Engineer: A tryptophan sits among charged neighbours in this site on the Sigma factor-like helix-turn-helix DNA-binding protein.

The target is: MTAKEYLRQAYRLDHRINSDLAELERLRDMEGSISSPSFEEHYNPNRNTEAPFIRCLEKVWDLEMKIKTEIDKLISLKDQMREVIDAVQNTDEQMVLRYRYIHNMTWEQIGAELKADESTVRRWHRRALASVIVPADPIVI

The starting 64-residue minibinder is: SDIERFALYYLLDYIQLQRTRRVAREFRSQGYSREEVESFLRLPERYGQVSSEQVREILEEVFQ

Structure prediction before any mutation:
């Protein structure tokens, strides 16, 4: 996998988390519209279709666990990426990688932060990618 | 940010715990025993999102 493919994974996972959060909001709205849980409906197989609160709750729990797993992966991936970025010797190149791939900043935002025009930032980024050594055991999402 | 994602992780833990507590109190109000509520909360595919220790603490709190 290329350095750019490796470093972009954090952005993609962050967007997946946002998408799953939007779905979670939808499911929780459904949960809030359901009155009381019924213990007997849960244990009665002939009434499984009459336990909408329990089914909604299970979907909410499953999605919440998925999101927690995605956050764990994002944290682990960013920790590995920080080690990779720290190995880049040139300070400007290193900072461009941090702002771009750890903090998800746009080229314009990076330029404002480093007091450089976008063409300079993009040149530093190109050189930075050439200096990146992708780990032998990269975290893959 | 990373701080926001950490905060989200722990917020989800808190929400899951409070929801479990609410469900336990609701079943108690419906007349179920501690043992019946415990059996329900320990169903791994439905409420396995809180730890076994957390289930014990909730049951002690709810069924004082």

Analyst: Every structure and binding effect here is predicted, not measured.

Engineer: Binder Asp2 forms salt bridges with target Lys78 and Arg82, and binder Arg22 with target Glu31. Does D2N/R22K bind less well than the start?

Analyst: Yes, less well, as modelled. No reliable pose emerges. Losing the aspartate's charge may matter, but neither swap is isolated.

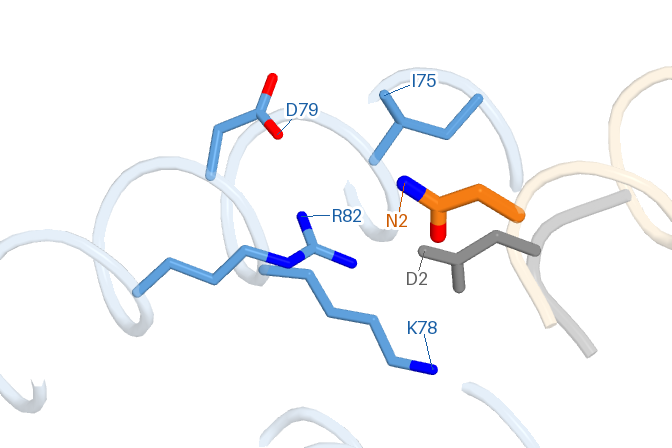
D2N near target Lys78 and Arg82, with the old side chain gray, the new one orange and target residues blue. Throughout, dashed lines are the polar contacts of just the one model drawn; the text counts only contacts that most of the models share.

Engineer: Binder Arg5 pairs with target Asp14 and contacts Ile17 and Asn18. Sort R5E: stronger, weaker or no change?

Analyst: A weaker predicted binder. The pose shifts, and Glu5 meets target Leu74, Ile75 and Lys78, while binder Asp2 loses its Lys78 bridge. Target Asp14 probably repels the new acid.

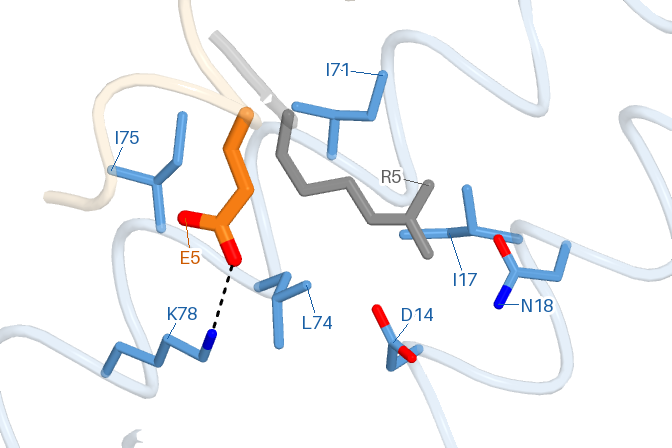
R5E with target Asp14, Asn18 and Lys78.

Engineer: D2L/R5Q neutralizes both those salt-bridging binder residues. Describe its binding.

Analyst: It is predicted to bind far more weakly, with no dependable pose. Together, those charges plausibly anchor this end of the first helix.

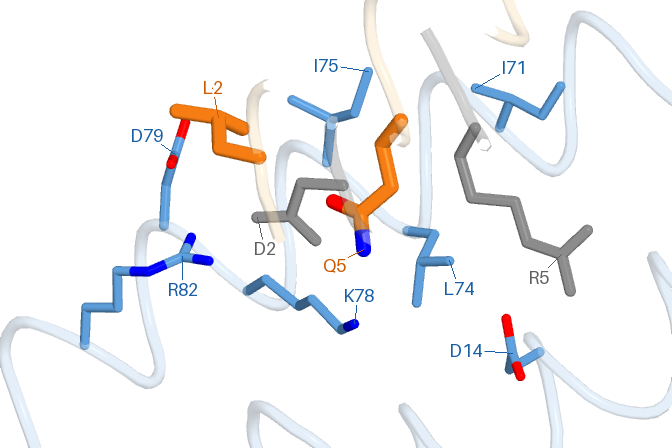
D2L/R5Q with target Asp14, Lys78 and Arg82.

Engineer: Binder Tyr9 rests against target Lys68, Ile71 and Asp72. Y9R: keep or toss?

Analyst: Keep; predicted binding improves, making this the running best. In a shifted pose, Arg9 retains those contacts and adds a salt bridge to Asp72, which apparently outweighs sitting near positive Lys68.

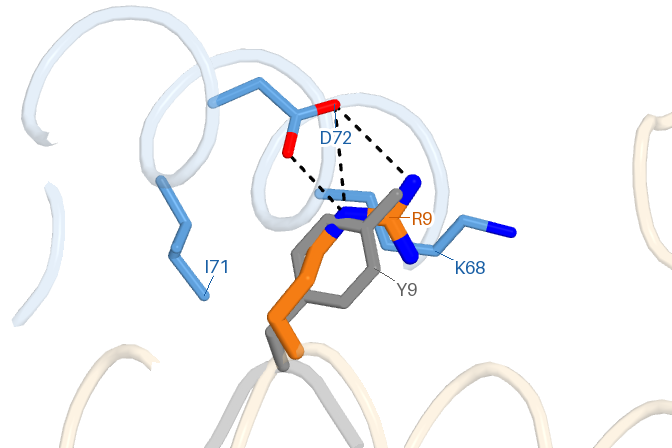
Y9R with target Lys68, Ile71 and Asp72.

Engineer: Binder Val23 now touches target Phe39 and Tyr43. True or false: V23Q would favor binding.

Analyst: False; it is expected to disfavor binding greatly. The binder shifts and Gln23 finds no lasting contact. A polar amide probably suits this aromatic loop poorly.

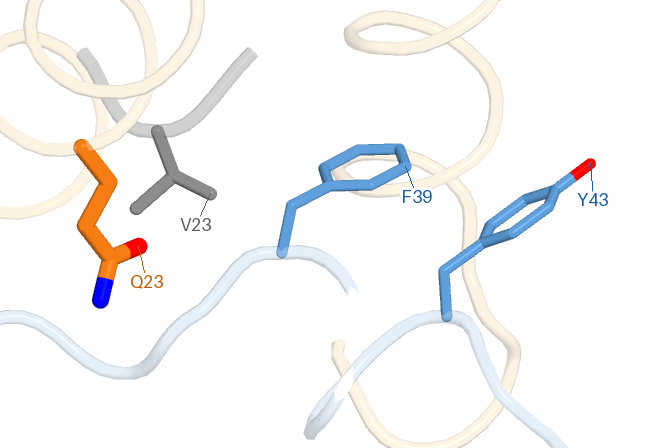
V23Q with target Phe39 and Tyr43.

Engineer: R19K/V23L changes that valine and binder Arg19, which pairs with target Glu64 near Arg28. Does it bind less well than the running best?

Analyst: Yes, far less well in the prediction. Lys19 keeps the bridge, but the pose moves and Leu23 meets target Pro37 instead of the aromatics. Leucine may fit badly, though either swap could be responsible.

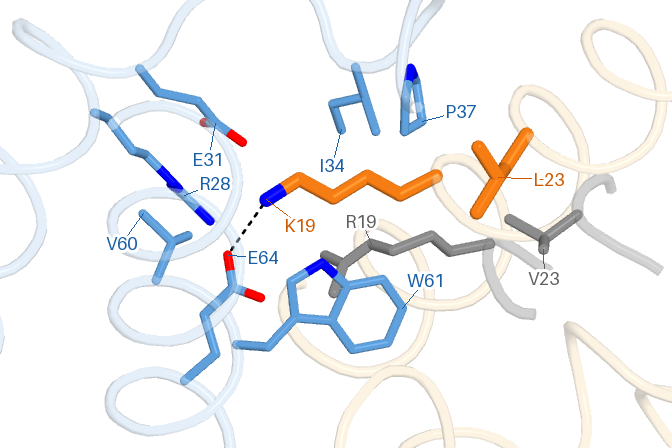
R19K/V23L with target Arg28, Pro37 and Glu64.

Engineer: R9A trims the binder arginine that pairs with target Asp72. Stronger, weaker or no change?

Analyst: Much weaker, as computed, with no trustworthy pose. Alanine presumably lacks both the reach for packing and the charge for pairing.

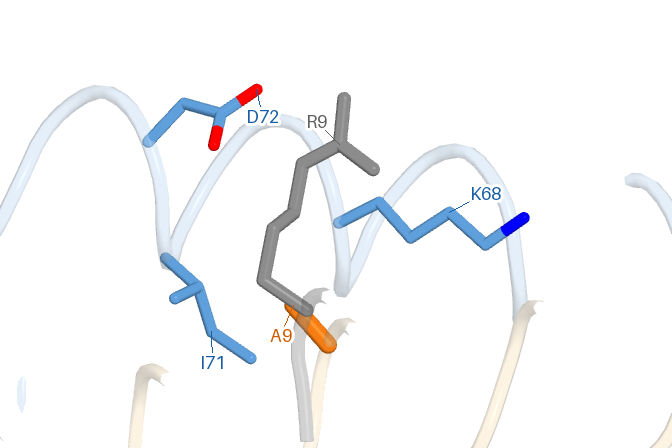
R9A with target Lys68, Ile71 and Asp72.

Engineer: Binder Tyr47 hydrogen-bonds to target Glu58 and leans on the target's tryptophan, Trp61. Describe how Y47K binds.

Analyst: About as the running best does, by prediction, so it is not adopted. The pose shifts and Lys47 pairs with target Asp62, perhaps an even trade.

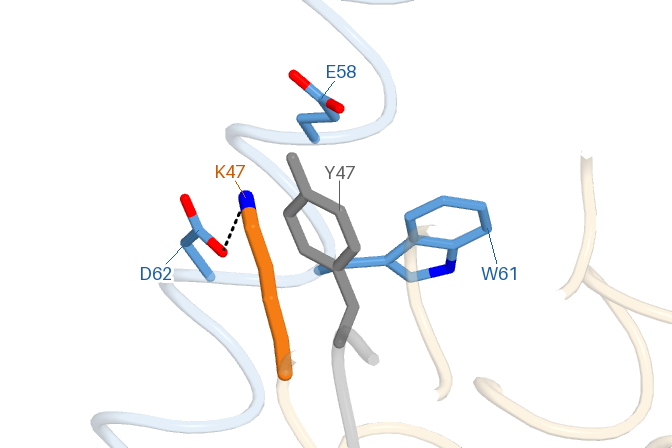
Y47K with target Glu58, Trp61 and Asp62.

Engineer: Binder Arg9 pairs with target Asp72, while binder Gln49 contacts target Trp61 and Glu64. R9E/Q49Y: keep or toss?

Analyst: Toss; modelled binding worsens sharply, and the binder's placement is uncertain. Glu9 may repel Asp72, although the tyrosine's effect cannot be separated.

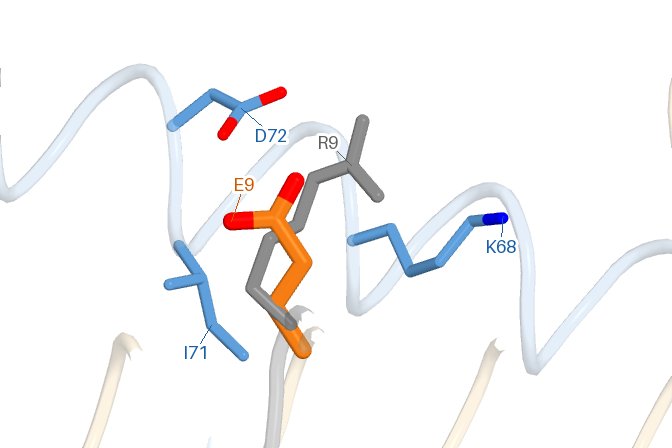
R9E with target Lys68, Ile71 and Asp72.

Engineer: Binder Glu26 has no stable contact, and binder Pro44 touches target Tyr43 and Trp61. True or false: E26Q/P44A would favor binding.

Analyst: True, as predicted, and both swaps join Y9R in the running best. Ala44 keeps the Trp61 contact, binder Gln26 and Gln30 reach target Phe39, and binder Phe40 moves from target Tyr43 to Ile54 and Trp61. Removing proline may relax the second helix, but neither swap earns the credit alone.

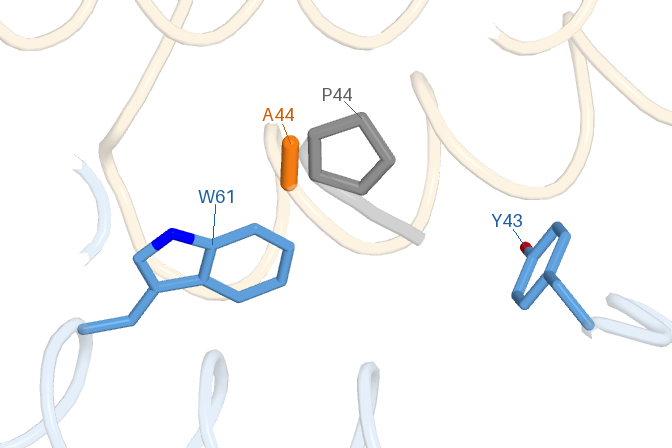
P44A with target Tyr43 and Trp61.

Engineer: Binder Tyr47 now contacts target Glu58, Trp61 and Asp62. Does Y47K bind less well on this background?

Analyst: No, about as well in the model, so tyrosine stays. Lys47 lies against Trp61 and pairs with Asp62, which may offset losses including binder Gln49's hydrogen bond to target Glu64.

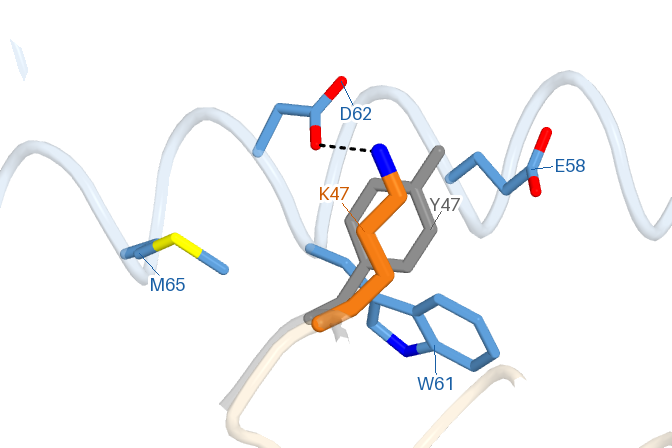
Y47K with target Glu58, Trp61, Asp62 and Met65.

Engineer: Neither binder Leu41 nor Ser51 consistently touches the target. Sort L41I/S51D: stronger, weaker or no change?

Analyst: No appreciable predicted change, and neither is carried forward. The replacements also lack steady contacts, which likely explains it.

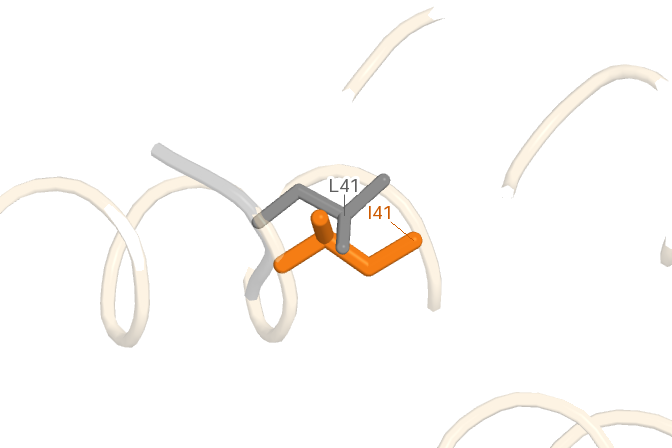
L41I, with no target residue close enough to draw.

Engineer: Binder Ala44 sits against target Trp61. Describe how A44Y binds.

Analyst: More weakly than the running best, the prediction says. Tyr44 touches Trp61 and adds target Phe53, but the pose shifts and binder Phe40 loses target Ile54 and Trp61. The large ring probably crowds out better packing.

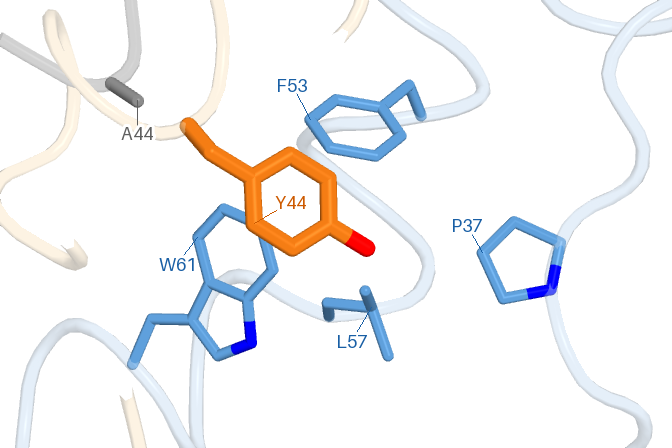
A44Y with target Phe53 and Trp61.

Engineer: Binder Gln26 and Phe27 both touch target Phe39, and the latter also meets target Tyr43. Q26F/F27V: keep or toss?

Analyst: Toss; computed binding worsens. Phe26 meets target Glu40, while Val27 only grazes Tyr43. Both lose Phe39, suggesting that the relocated ring cannot replace the original, though the swaps are not separated.

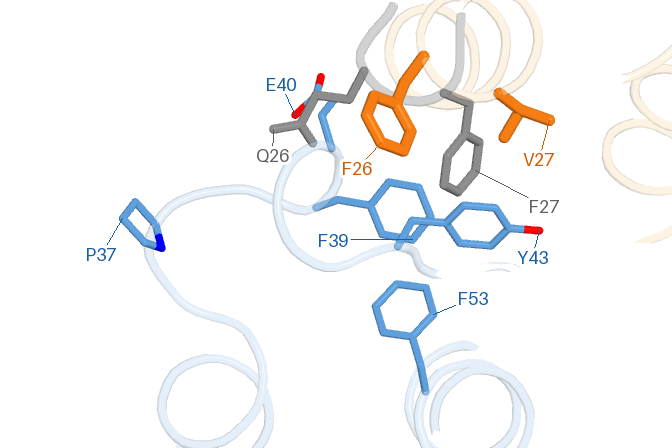
Q26F/F27V with target Phe39, Glu40 and Tyr43.

Engineer: Binder Arg19 pairs with target Glu64 but lies near the target's positive Arg28. True or false: R19M would favor binding.

Analyst: False; it is predicted to disfavor binding. Methionine holds no steady contact, so the bridge seems worth more than relief from repulsion.

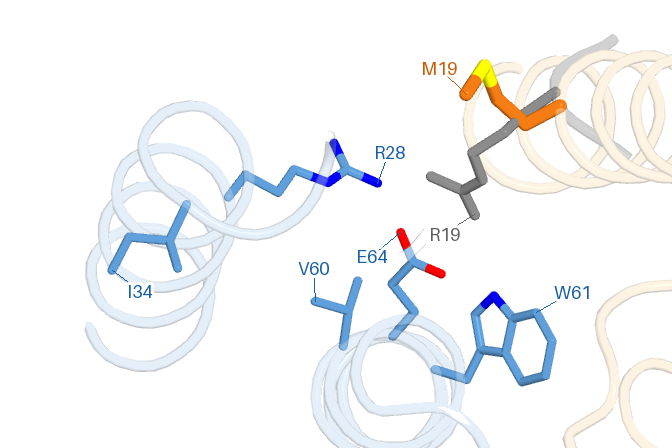
R19M with target Arg28 and Glu64.

Engineer: Binder Leu12 lies against target Lys68. Does L12Y bind less well than the running best?

Analyst: Yes, far less well, as modelled. Tyr12 keeps Lys68 and adds target Leu24 and Ile67, while binder Phe6 loses target Ile75. Crowding is possible, but the contacts don't explain so large a drop.

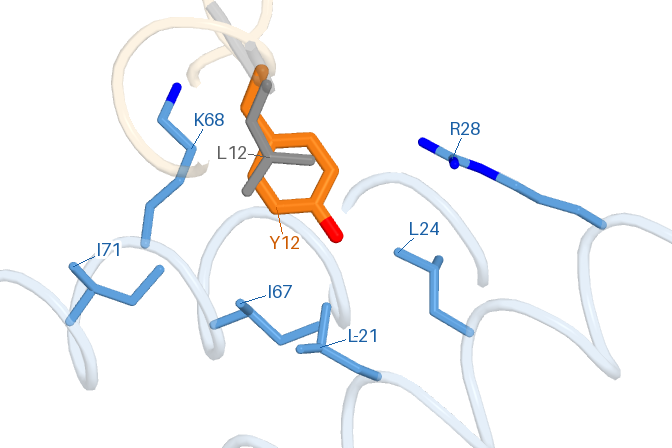
L12Y with target Leu24, Ile67 and Lys68.

Engineer: Which design is best overall?

Analyst: Y9R/E26Q/P44A, predicted to bind far better than the start, with a confidently modelled interface.

Its sequence is: SDIERFALRYLLDYIQLQRTRRVARQFRSQGYSREEVESFLRLAERYGQVSSEQVREILEEVFQ

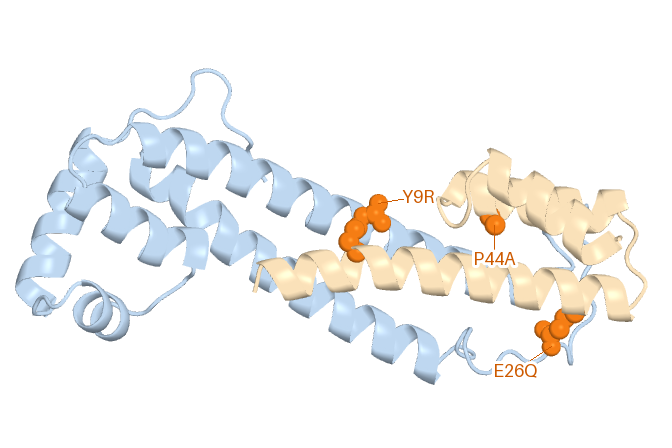
The final complex, with the target pale blue, the binder pale orange and the Y9R/E26Q/P44A side chains as orange spheres.

Engineer: What does this target want from a binder?

Analyst: The predictions favor matched charges along the binder's first helix: Asp2 facing target Lys78 and Arg82, Arg5 facing target Asp14, Arg9 facing target Asp72, and Arg19 facing target Glu64. Binder Asp13 and Gln16 add polar contacts to target Lys68, though no swap tests them.

They also favor hydrophobic groups of fitting size. Binder Leu12 sits against target Lys68, and binder Val23 and Phe27 meet the target's Phe39 loop. Around target Trp61 lie binder Phe40 and a small Ala44, the latter assessed as a gain only alongside neutral Gln26. Binder position 47 accepts tyrosine or lysine.

They disfavor removing or reversing the tested charges, alanine at binder position 9, glutamine at 23, moving the ring from 27 to 26, and bulky tyrosine at 12 or 44, even when it reaches new target residues.